Reshaping a minibinder against a DUF302 protein

The surface this binder covers, on a DUF302 domain-containing protein from Actinomycetes, is mostly helical. It is rich in alanine, glycine and proline, with an arginine and two glutamates supplying charge. The binder is a 68-residue miniprotein that lays two helices across it. Every structure and binding outcome here comes from computation rather than measurement.

Target sequence: MSVASPFSVAETVERLKRAVEAGGMTLFAVVDHGAGAQSVGLTMNDTQVLIFGNPRGGTPAMAARPLLALELPLKALVWDDGHGQVRVAYQDAAELGRRYQVPAELMTPLSGVGDLVRTALAS

Starting binder: SNLSPSERRKPRRLQRILEKHAASLQKHLDDLRAGRVKTPSPEARQIQIRNTEKDLAALNKYIQREFG

The predicted pose of the binder on its target:
């Protein structure tokens, strides 16, 4: 899933951090790929990944299907597309559950990322 | 059925784990409703209540279907 942001990458990231907190989740990390590229003399468009989650949400699914742990914690990608548009991408919980054959009910705690992103991007 | 529960059974350990998770979700929900969980705002508390209710309902539905 991918949506446009009317904000800069930096502001979009800050808005997402607040939405993660409001949803009762933990922000584990922000990976700044642009800064990573710069550290070795390379450049790329501003590209950041938020890694966040809630053990109450993810643990039932992983207990049932341990391979799902390769995909968790949840992530949101914020990037500048190089054409003046900031975008946010996130994992689709239903698709992820189908890929790892997780019972749909156990994916419910992971299905709220889309609403979290929409709330973060609302003025 | 002649099939041994242990040969084709749902893991008894998984059932216990999921039941403990449901109890933990219920406690968290009770704590949110009582104001014992710090939240950034009253609106955030309501978001967390609704999400926890939905998660608990789905988990209980799965437990009932698979182990009830």
């Amino acid at each position: 899933m991918s949506v446009a942001s009317p904000f800069s990458v930096a502001e979009t990231v800050e808005r997402l951090k607040r939405a993660v907190e409001a949803g009762g989740m933990t922000l584990f990390a922000v990976v700044d790929h642009g800064a990573g590229a710069q550290s070795v003399g390379l450049t790329m468009n501003d590209t950041q990944v938020l890694i966040f989650g809630n053990p109450r949400g993810g643990t039932p699914a992983m207990a049932a299907r341990p391979l799902l742990a390769l995909e968790l914690p949840l992530k949101a990608l914020v990037w500048d597309d190089g054409h003046g548009q900031v975008r946010v991408a996130y994992q689709d919980a239903a698709e992820l559950g189908r890929r790892y054959q997780v019972p749909a009910e156990l994916m419910t705690p992971l299905s709220g990322v889309g609403d979290l992103v929409r709330t973060a991007l609302a003025s | 059925s002649n099939l041994s529960p242990s040969e084709r059974r749902k893991p008894r350990r998984l059932q216990r784990i999921l039941e403990k998770h449901a109890a933990s979700l219920q406690k968290h929900l009770d704590d949110l409703r009582a104001g014992r969980v710090k939240t950034p705002s009253p609106e955030a508390r309501q978001i967390q209540i609704r999400n926890t209710e939905k998660d608990l309902a789905a988990l209980n539905k799965y437990i009932q279907r698979e182990f009830g």

On the binder's first helix, L14 rests on target A63 and A64, L18 and H21 meet target P60, and L25 and H28 lie against target R56. Binder P40, in the loop, joins A44 and Q48 of the second helix over target E21 to G24. Farther along, binder K54, D55, A58, Y62 and R65 cover the target patch between P103 and P109.

Each step mutates the reference, the best design so far, and is compared with it. The starting binder is the first reference.

Problem: What's the binding verdict on L59E/Y62Q/R65G?

Solution: Unfavorable, with far weaker binding predicted. In the reference, binder Y62 lies on target P103, E105 and L106, binder R65 forms a salt bridge with target E105, and binder L59 grazes target P60 and L106. The variant has no reliable placement. Losing both ring and bridge while adding a charge near nonpolar residues is a plausible cause.

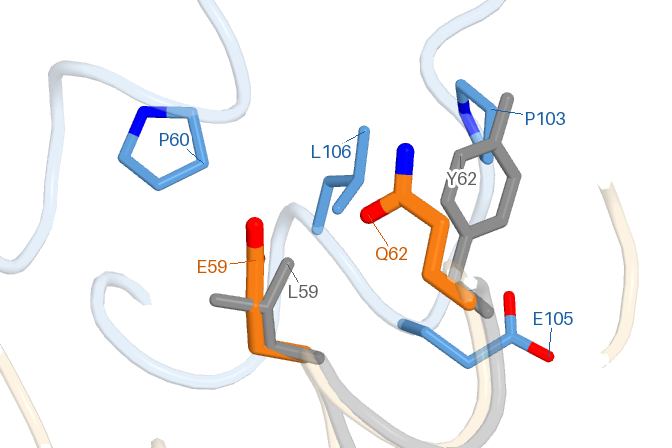
Y62Q and L59E overlaid on the reference pose, with old side chains gray, new ones orange and target P60, P103, E105 and L106 blue. Dashes in these pictures mark polar contacts in a single prediction; the discussion ignores those that don't recur across predictions.

Problem: Does Q48Y/A58H/Y62I reduce binding to the target?

Solution: Yes, predicted binding drops sharply, and no clear pose emerges. Binder Q48 normally hydrogen bonds to the backbone of target A22, which a tyrosine may be unable to reproduce. Histidine also adds bulk beside target E105 and T108, and binder position 62 loses its ring, so the blame cannot be assigned.

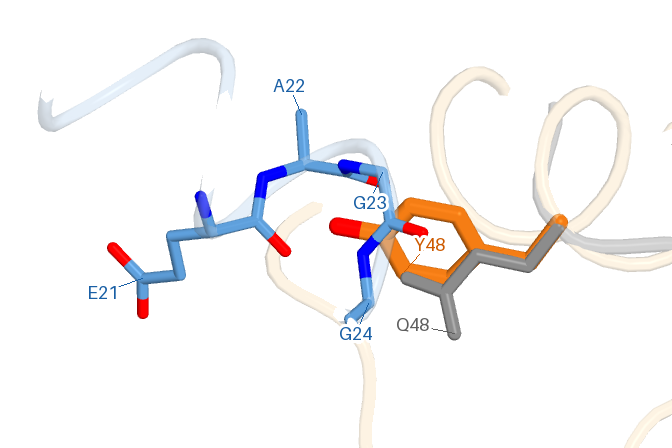
Q48Y overlaid on the reference pose, beside target E21, A22, G23 and G24.

Problem: Would P40S/Y62F be a step backward for this binder?

Solution: No, the prediction is more like standing still, and the reference stays. Binder F62 covers target P103, E105 and L106 just as tyrosine does, suggesting that the hydroxyl is dispensable. Serine loosens the loop's contact with target E21, while binder N2 and E7 pick up target P103 and A64, respectively.

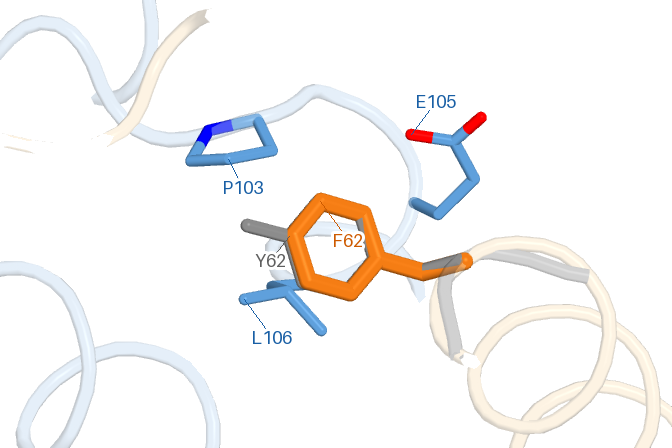
Y62F with target P103, E105 and L106.

Problem: How would you describe the impact of P40S/A58L/L59E on binding?

Solution: Negative, according to the prediction. Binder S40 still meets target E21, but binder L58 keeps only target T108, losing E105. Binder E59 just brushes target P60, a nonpolar ring with little to offer a carboxylate. Either helix mutation could account for the decline.

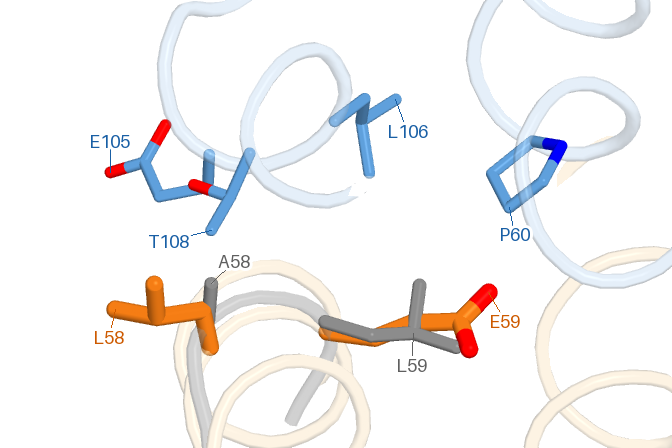
A58L and L59E with target P60, E105, L106 and T108.

Problem: Is P11R/H21P/I47M likely to make the binder stickier toward the target?

Solution: No, binding is expected to stay about the same, so nothing is kept. Binder P21 retains target P60 but loses T59, while binder M47 settles on target A22 and binder L59 on target P60. The new arginine finds no lasting partner. Proline tends to disrupt helices, so gains and costs may cancel.

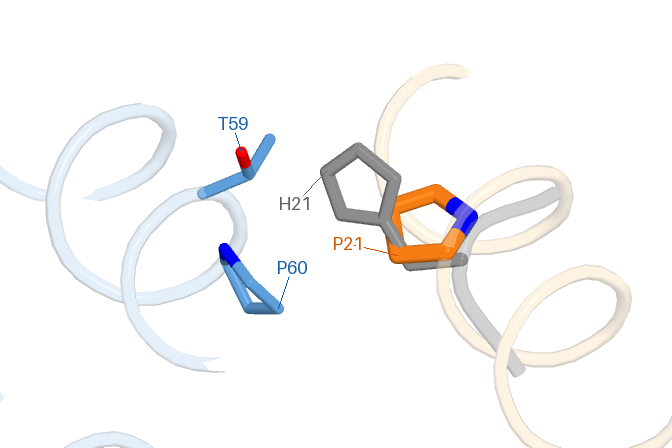
H21P with target T59 and P60.

Problem: What's the binding verdict on H21F/H28W?

Solution: Indifferent, with no real change predicted and no new reference. Binder F21 sits on target T59 and P60, and binder W28 on target R56, as the histidines do. The larger rings reach no new partners.

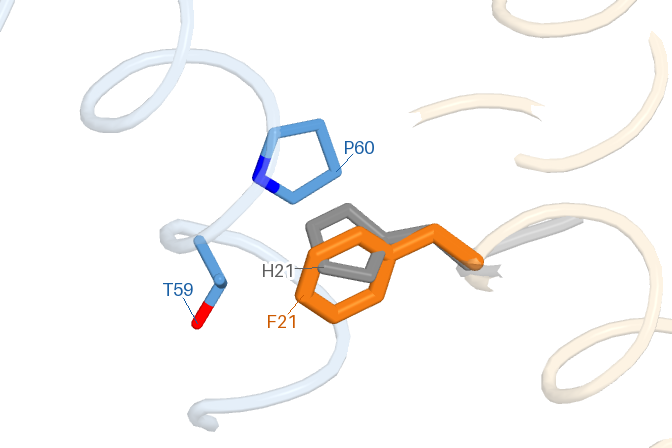
H21F with target T59 and P60.

Problem: Does P40F/Y62R reduce binding to the target?

Solution: Yes, computed binding falls steeply, leaving the pose uncertain. Arginine could in principle pair with target E105, but it may be a poor substitute for a ring against target P103 and L106. Removing the binder proline near target E21 could also loosen the loop.

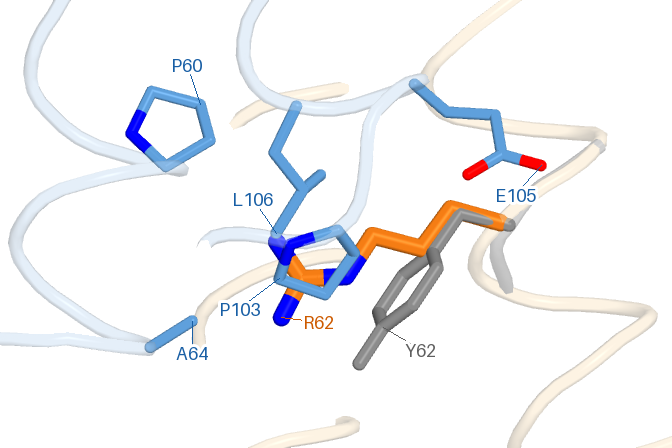
Y62R overlaid on the reference pose, near target P103, E105 and L106.

Problem: Would S24D/A44S/I47M be a step backward for this binder?

Solution: No, it is a predicted step forward, and this variant becomes the reference. Binder S24 has no steady partner, whereas D24 forms a salt bridge with target R56. Binder S44 keeps alanine's contact with target A22 and adds a hydrogen bond to its backbone. Binder M47 rests on the same residue, which isoleucine only grazes. Small target side chains leave the backbone accessible, which plausibly suits serine, though no single mutation can claim the gain.

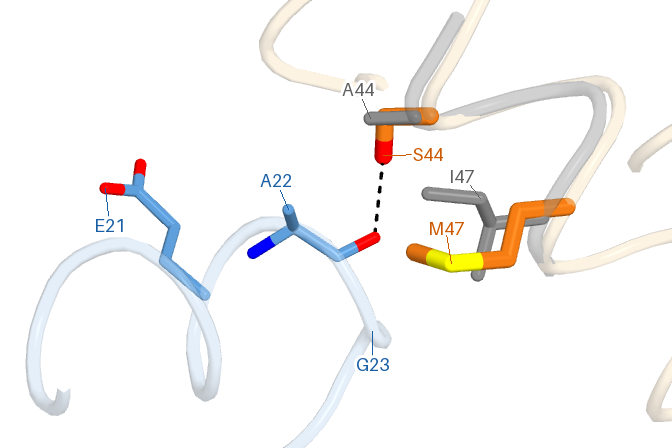
A44S and I47M with target E21, A22 and G23.

Problem: How would you describe the impact of L18V/A58V/L59K on binding?

Solution: Strongly negative in the model, with no dependable pose. Valine shortens the binder's reach toward target P60, a second valine adds bulk by target E105 and T108, and lysine brings charge near target L106. Valine also favors helices less than leucine or alanine does, which may compound the damage.

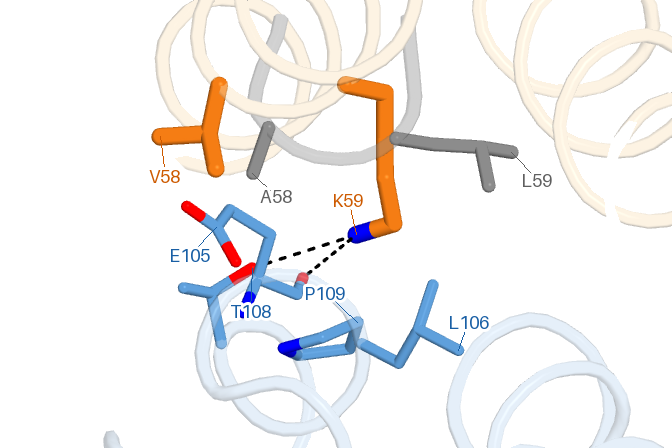
L59K and A58V with target E105, L106, T108 and P109.

Problem: Is L18R/H21K/Q48F likely to make the binder stickier?

Solution: No, it is predicted to be far less sticky, and its placement is unresolved. Two positive side chains replace those covering target P60, where nearby target R56 may repel them. Phenylalanine also cannot supply glutamine's hydrogen bond to target A22.

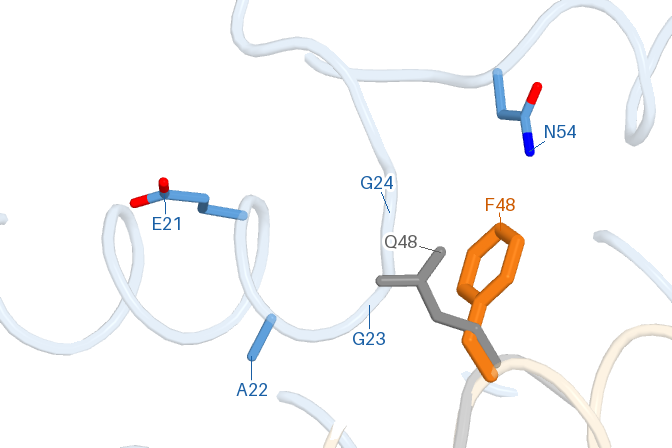
Q48F overlaid on the reference pose, near target E21 to G24 and N54.

Problem: What's the binding verdict on S44Y/D55N?

Solution: Unfavorable, with much weaker computed binding. Binder Y44 still touches target A22 but loses serine's backbone hydrogen bond. Binder N55 stays on target P109, now without a charge. The missing bond is the visible difference, although the lost charge may matter too.

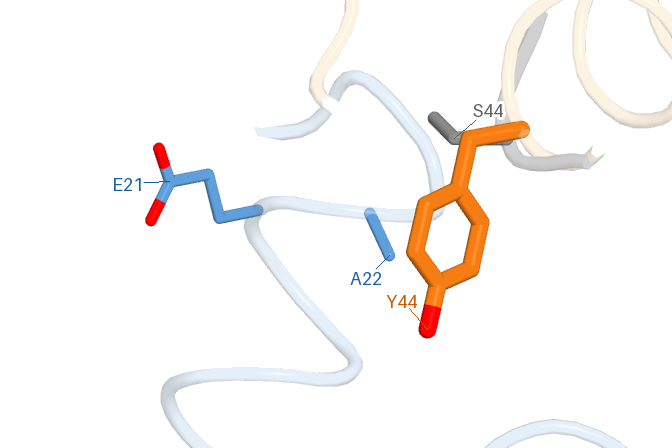
S44Y with target E21 and A22.

Problem: Does Q48H/R65M reduce binding to the target?

Solution: Yes, the predicted loss is large. Binder H48 keeps only target G24, giving up the bond to target A22, and binder P40 and S44 lose their packing nearby. Binder M65 merely skims target E105, with no salt bridge. The second helix appears to lose an anchor at each end.

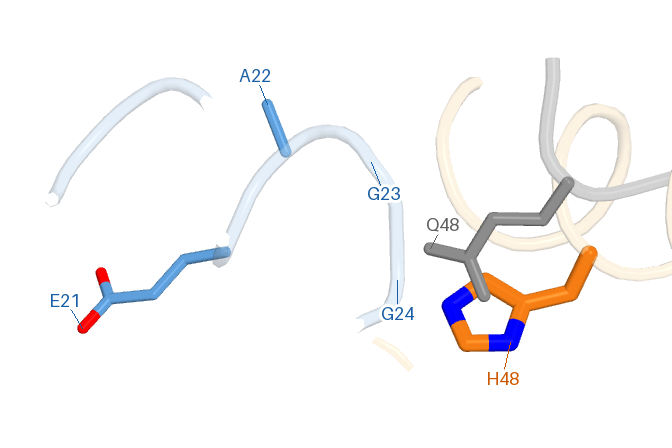
Q48H with target E21, A22, G23 and G24.

Problem: Would I17V/D24S/Y62K set this binder back?

Solution: Yes, modelled binding worsens greatly, and no pose is convincing. Serine removes the charge that pairs with target R56, lysine replaces the ring over target P103 and L106, and valine trims a side chain that hardly reaches target A63. Again, positive charge at binder position 62 seems no replacement for an aromatic face.

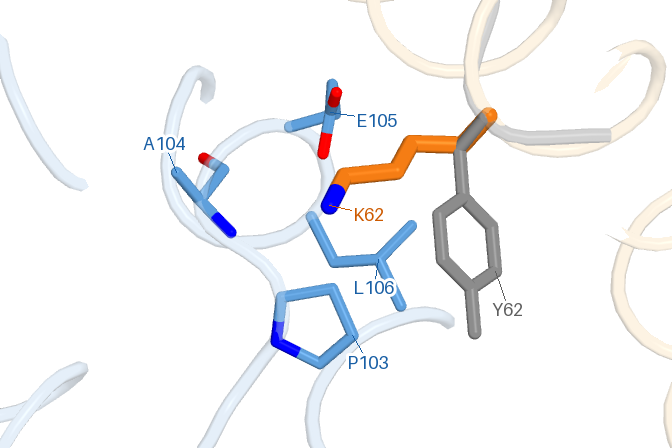
Y62K overlaid on the reference pose, beside target P103 to L106.

Problem: How would you describe the impact of L14R/S44G/Y62N on binding?

Solution: Very negative, the prediction says, with no trustworthy pose. Arginine replaces the leucine on target A63 and A64, glycine removes the hydroxyl beside target A22, and asparagine offers target P103 and L106 little nonpolar surface. All three regions may suffer.

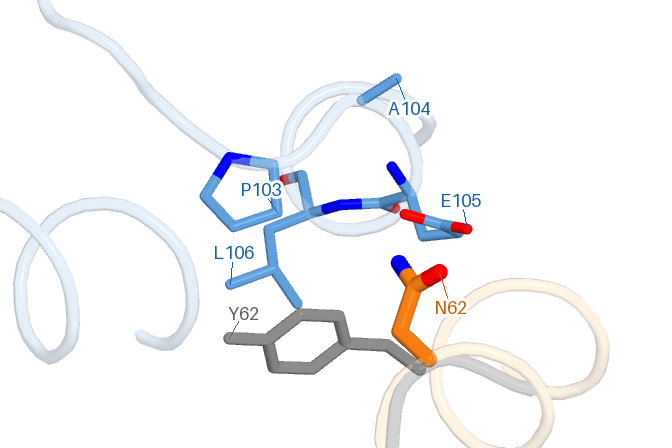
Y62N overlaid on the reference pose, beside target P103 to L106.

Problem: Is L14K/P40A/A58R likely to make the binder stickier?

Solution: No, expect it to be much less sticky. The pose is uncertain even with binder Y62 intact. Target A63 and A64 offer lysine no countercharge, arginine may crowd target E105 and T108, and alanine may relax the binder loop beside target E21.

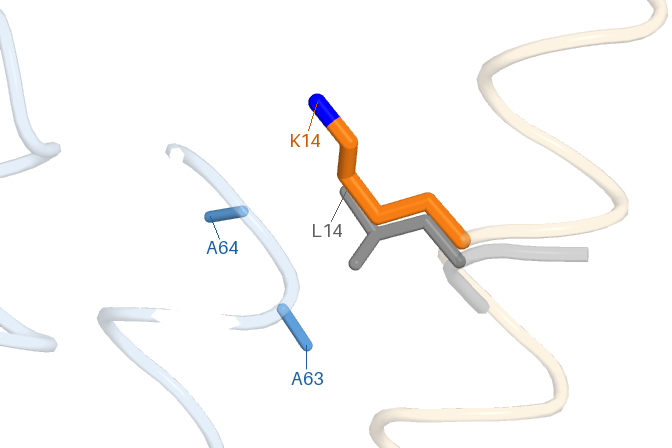
L14K with target A63 and A64.

Problem: What's the binding verdict on L25W/L59W?

Solution: Unfavorable, with far weaker binding expected. Binder W25 keeps its contact with target R56, adds a bond to that residue's backbone and reaches target P109. Binder W59 covers target P60 and L106. However, binder D24 loses its salt bridge. The contacts alone do not explain so large a drop, though two bulky rings may strain the fit.

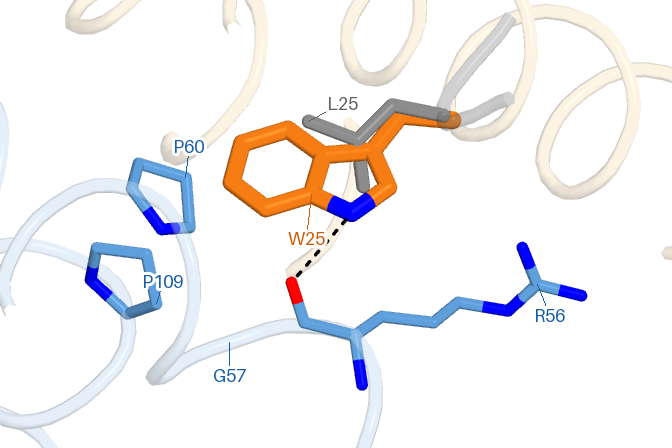
L25W with target R56, G57, P60 and P109.

Problem: Does D24L/H28F reduce binding to the target?

Solution: No, predicted binding holds, and the reference is unchanged. Binder L24 and F28 both lie against target R56, which loses its salt bridge and its contact with binder L25. Binder I17 and L59 gain packing on target A63 and P60, respectively. The bridge therefore looks replaceable, perhaps because arginine's long side chain also accepts nonpolar neighbors.

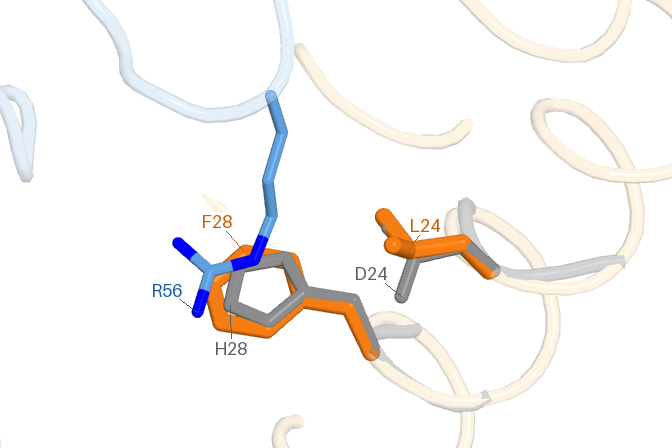
D24L and H28F with target R56.

Problem: Would S44N/Q48E be a step backward for this binder?

Solution: Yes, computed binding worsens. Binder N44 still bonds to the backbone of target A22, but binder E48 does not, and only brushes target G24. Binder P40 and M47 lose their packing, and D24 its salt bridge. Unlike glutamine, charged glutamate cannot donate a hydrogen bond, which may underlie the loosening.

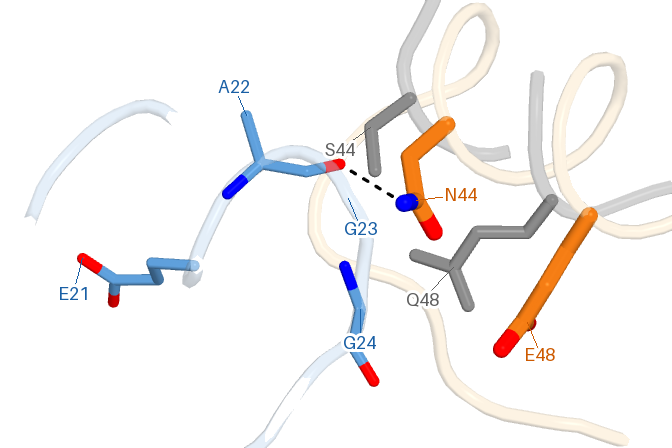
S44N and Q48E with target E21, A22, G23 and G24.

Problem: How would you describe the impact of P11R/H21A on binding?

Solution: Positive, by prediction, and the variant becomes the reference. Binder H21 bonds to the backbone of target R56 and touches target R56, T59 and P60, whereas alanine scarcely reaches that proline. Binder L59 now settles on target P60, and binder R11 has no steady contact. These contacts do not readily explain the gain. Both new residues favor helices more than those they replace, so a steadier first helix is one possibility. That would fit the earlier lack of gain when P11R comes with H21P.

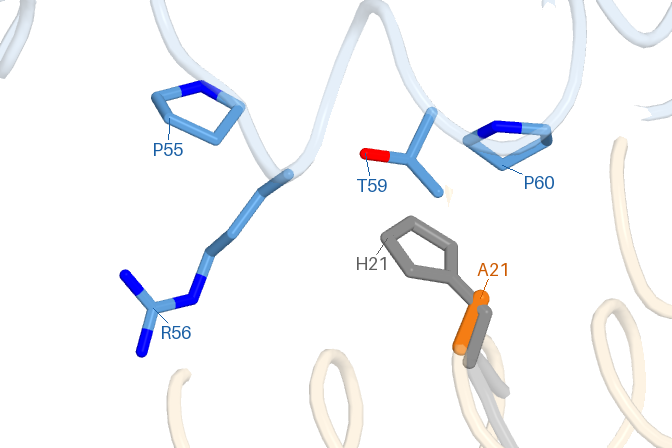
H21A with target P55, R56, T59 and P60.

The best design overall carries P11R/H21A/S24D/A44S/I47M. It is predicted to bind far better than the starting binder, and its interface is modelled with confidence.

Final binder: SNLSPSERRKRRRLQRILEKAAADLQKHLDDLRAGRVKTPSPESRQMQIRNTEKDLAALNKYIQREFG

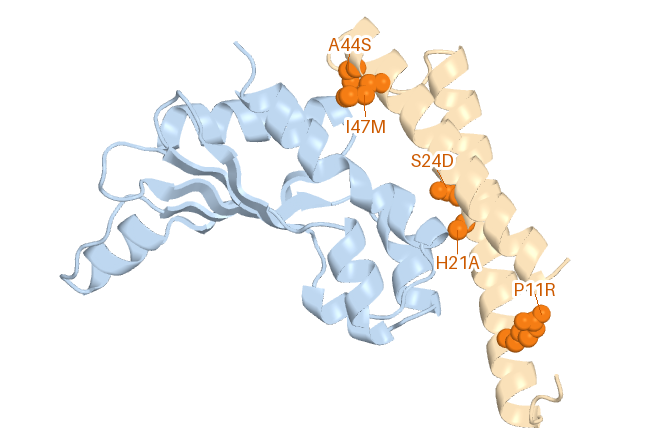
The final complex, with the target pale blue, the binder pale orange and the side chains that differ from the start as orange spheres.

So what does this target want? Around target A22, the predictions favor side chains that hydrogen bond to the backbone, binder S44 and Q48, with M47 and P40 packed alongside. Over target P103 to P109, they favor an aromatic ring at binder position 62, either tyrosine or phenylalanine, supported by binder D55, a small A58 and R65 to pair with target E105. Target P60, A63 and A64 suit medium-sized nonpolar residues, here binder L14, I17, L18 and L59. Target R56 accepts either a salt bridge from binder D24 or nonpolar packing, and binder position 21 needs no large side chain.

The predictions disfavor designs that lose the ring at binder position 62, replace Q48, put charge at 14, 18 or 59, enlarge 44 or 58, or place tryptophans at both 25 and 59. Because those mutations all come in combinations, these warnings describe patterns across designs and leave each residue's own share uncertain.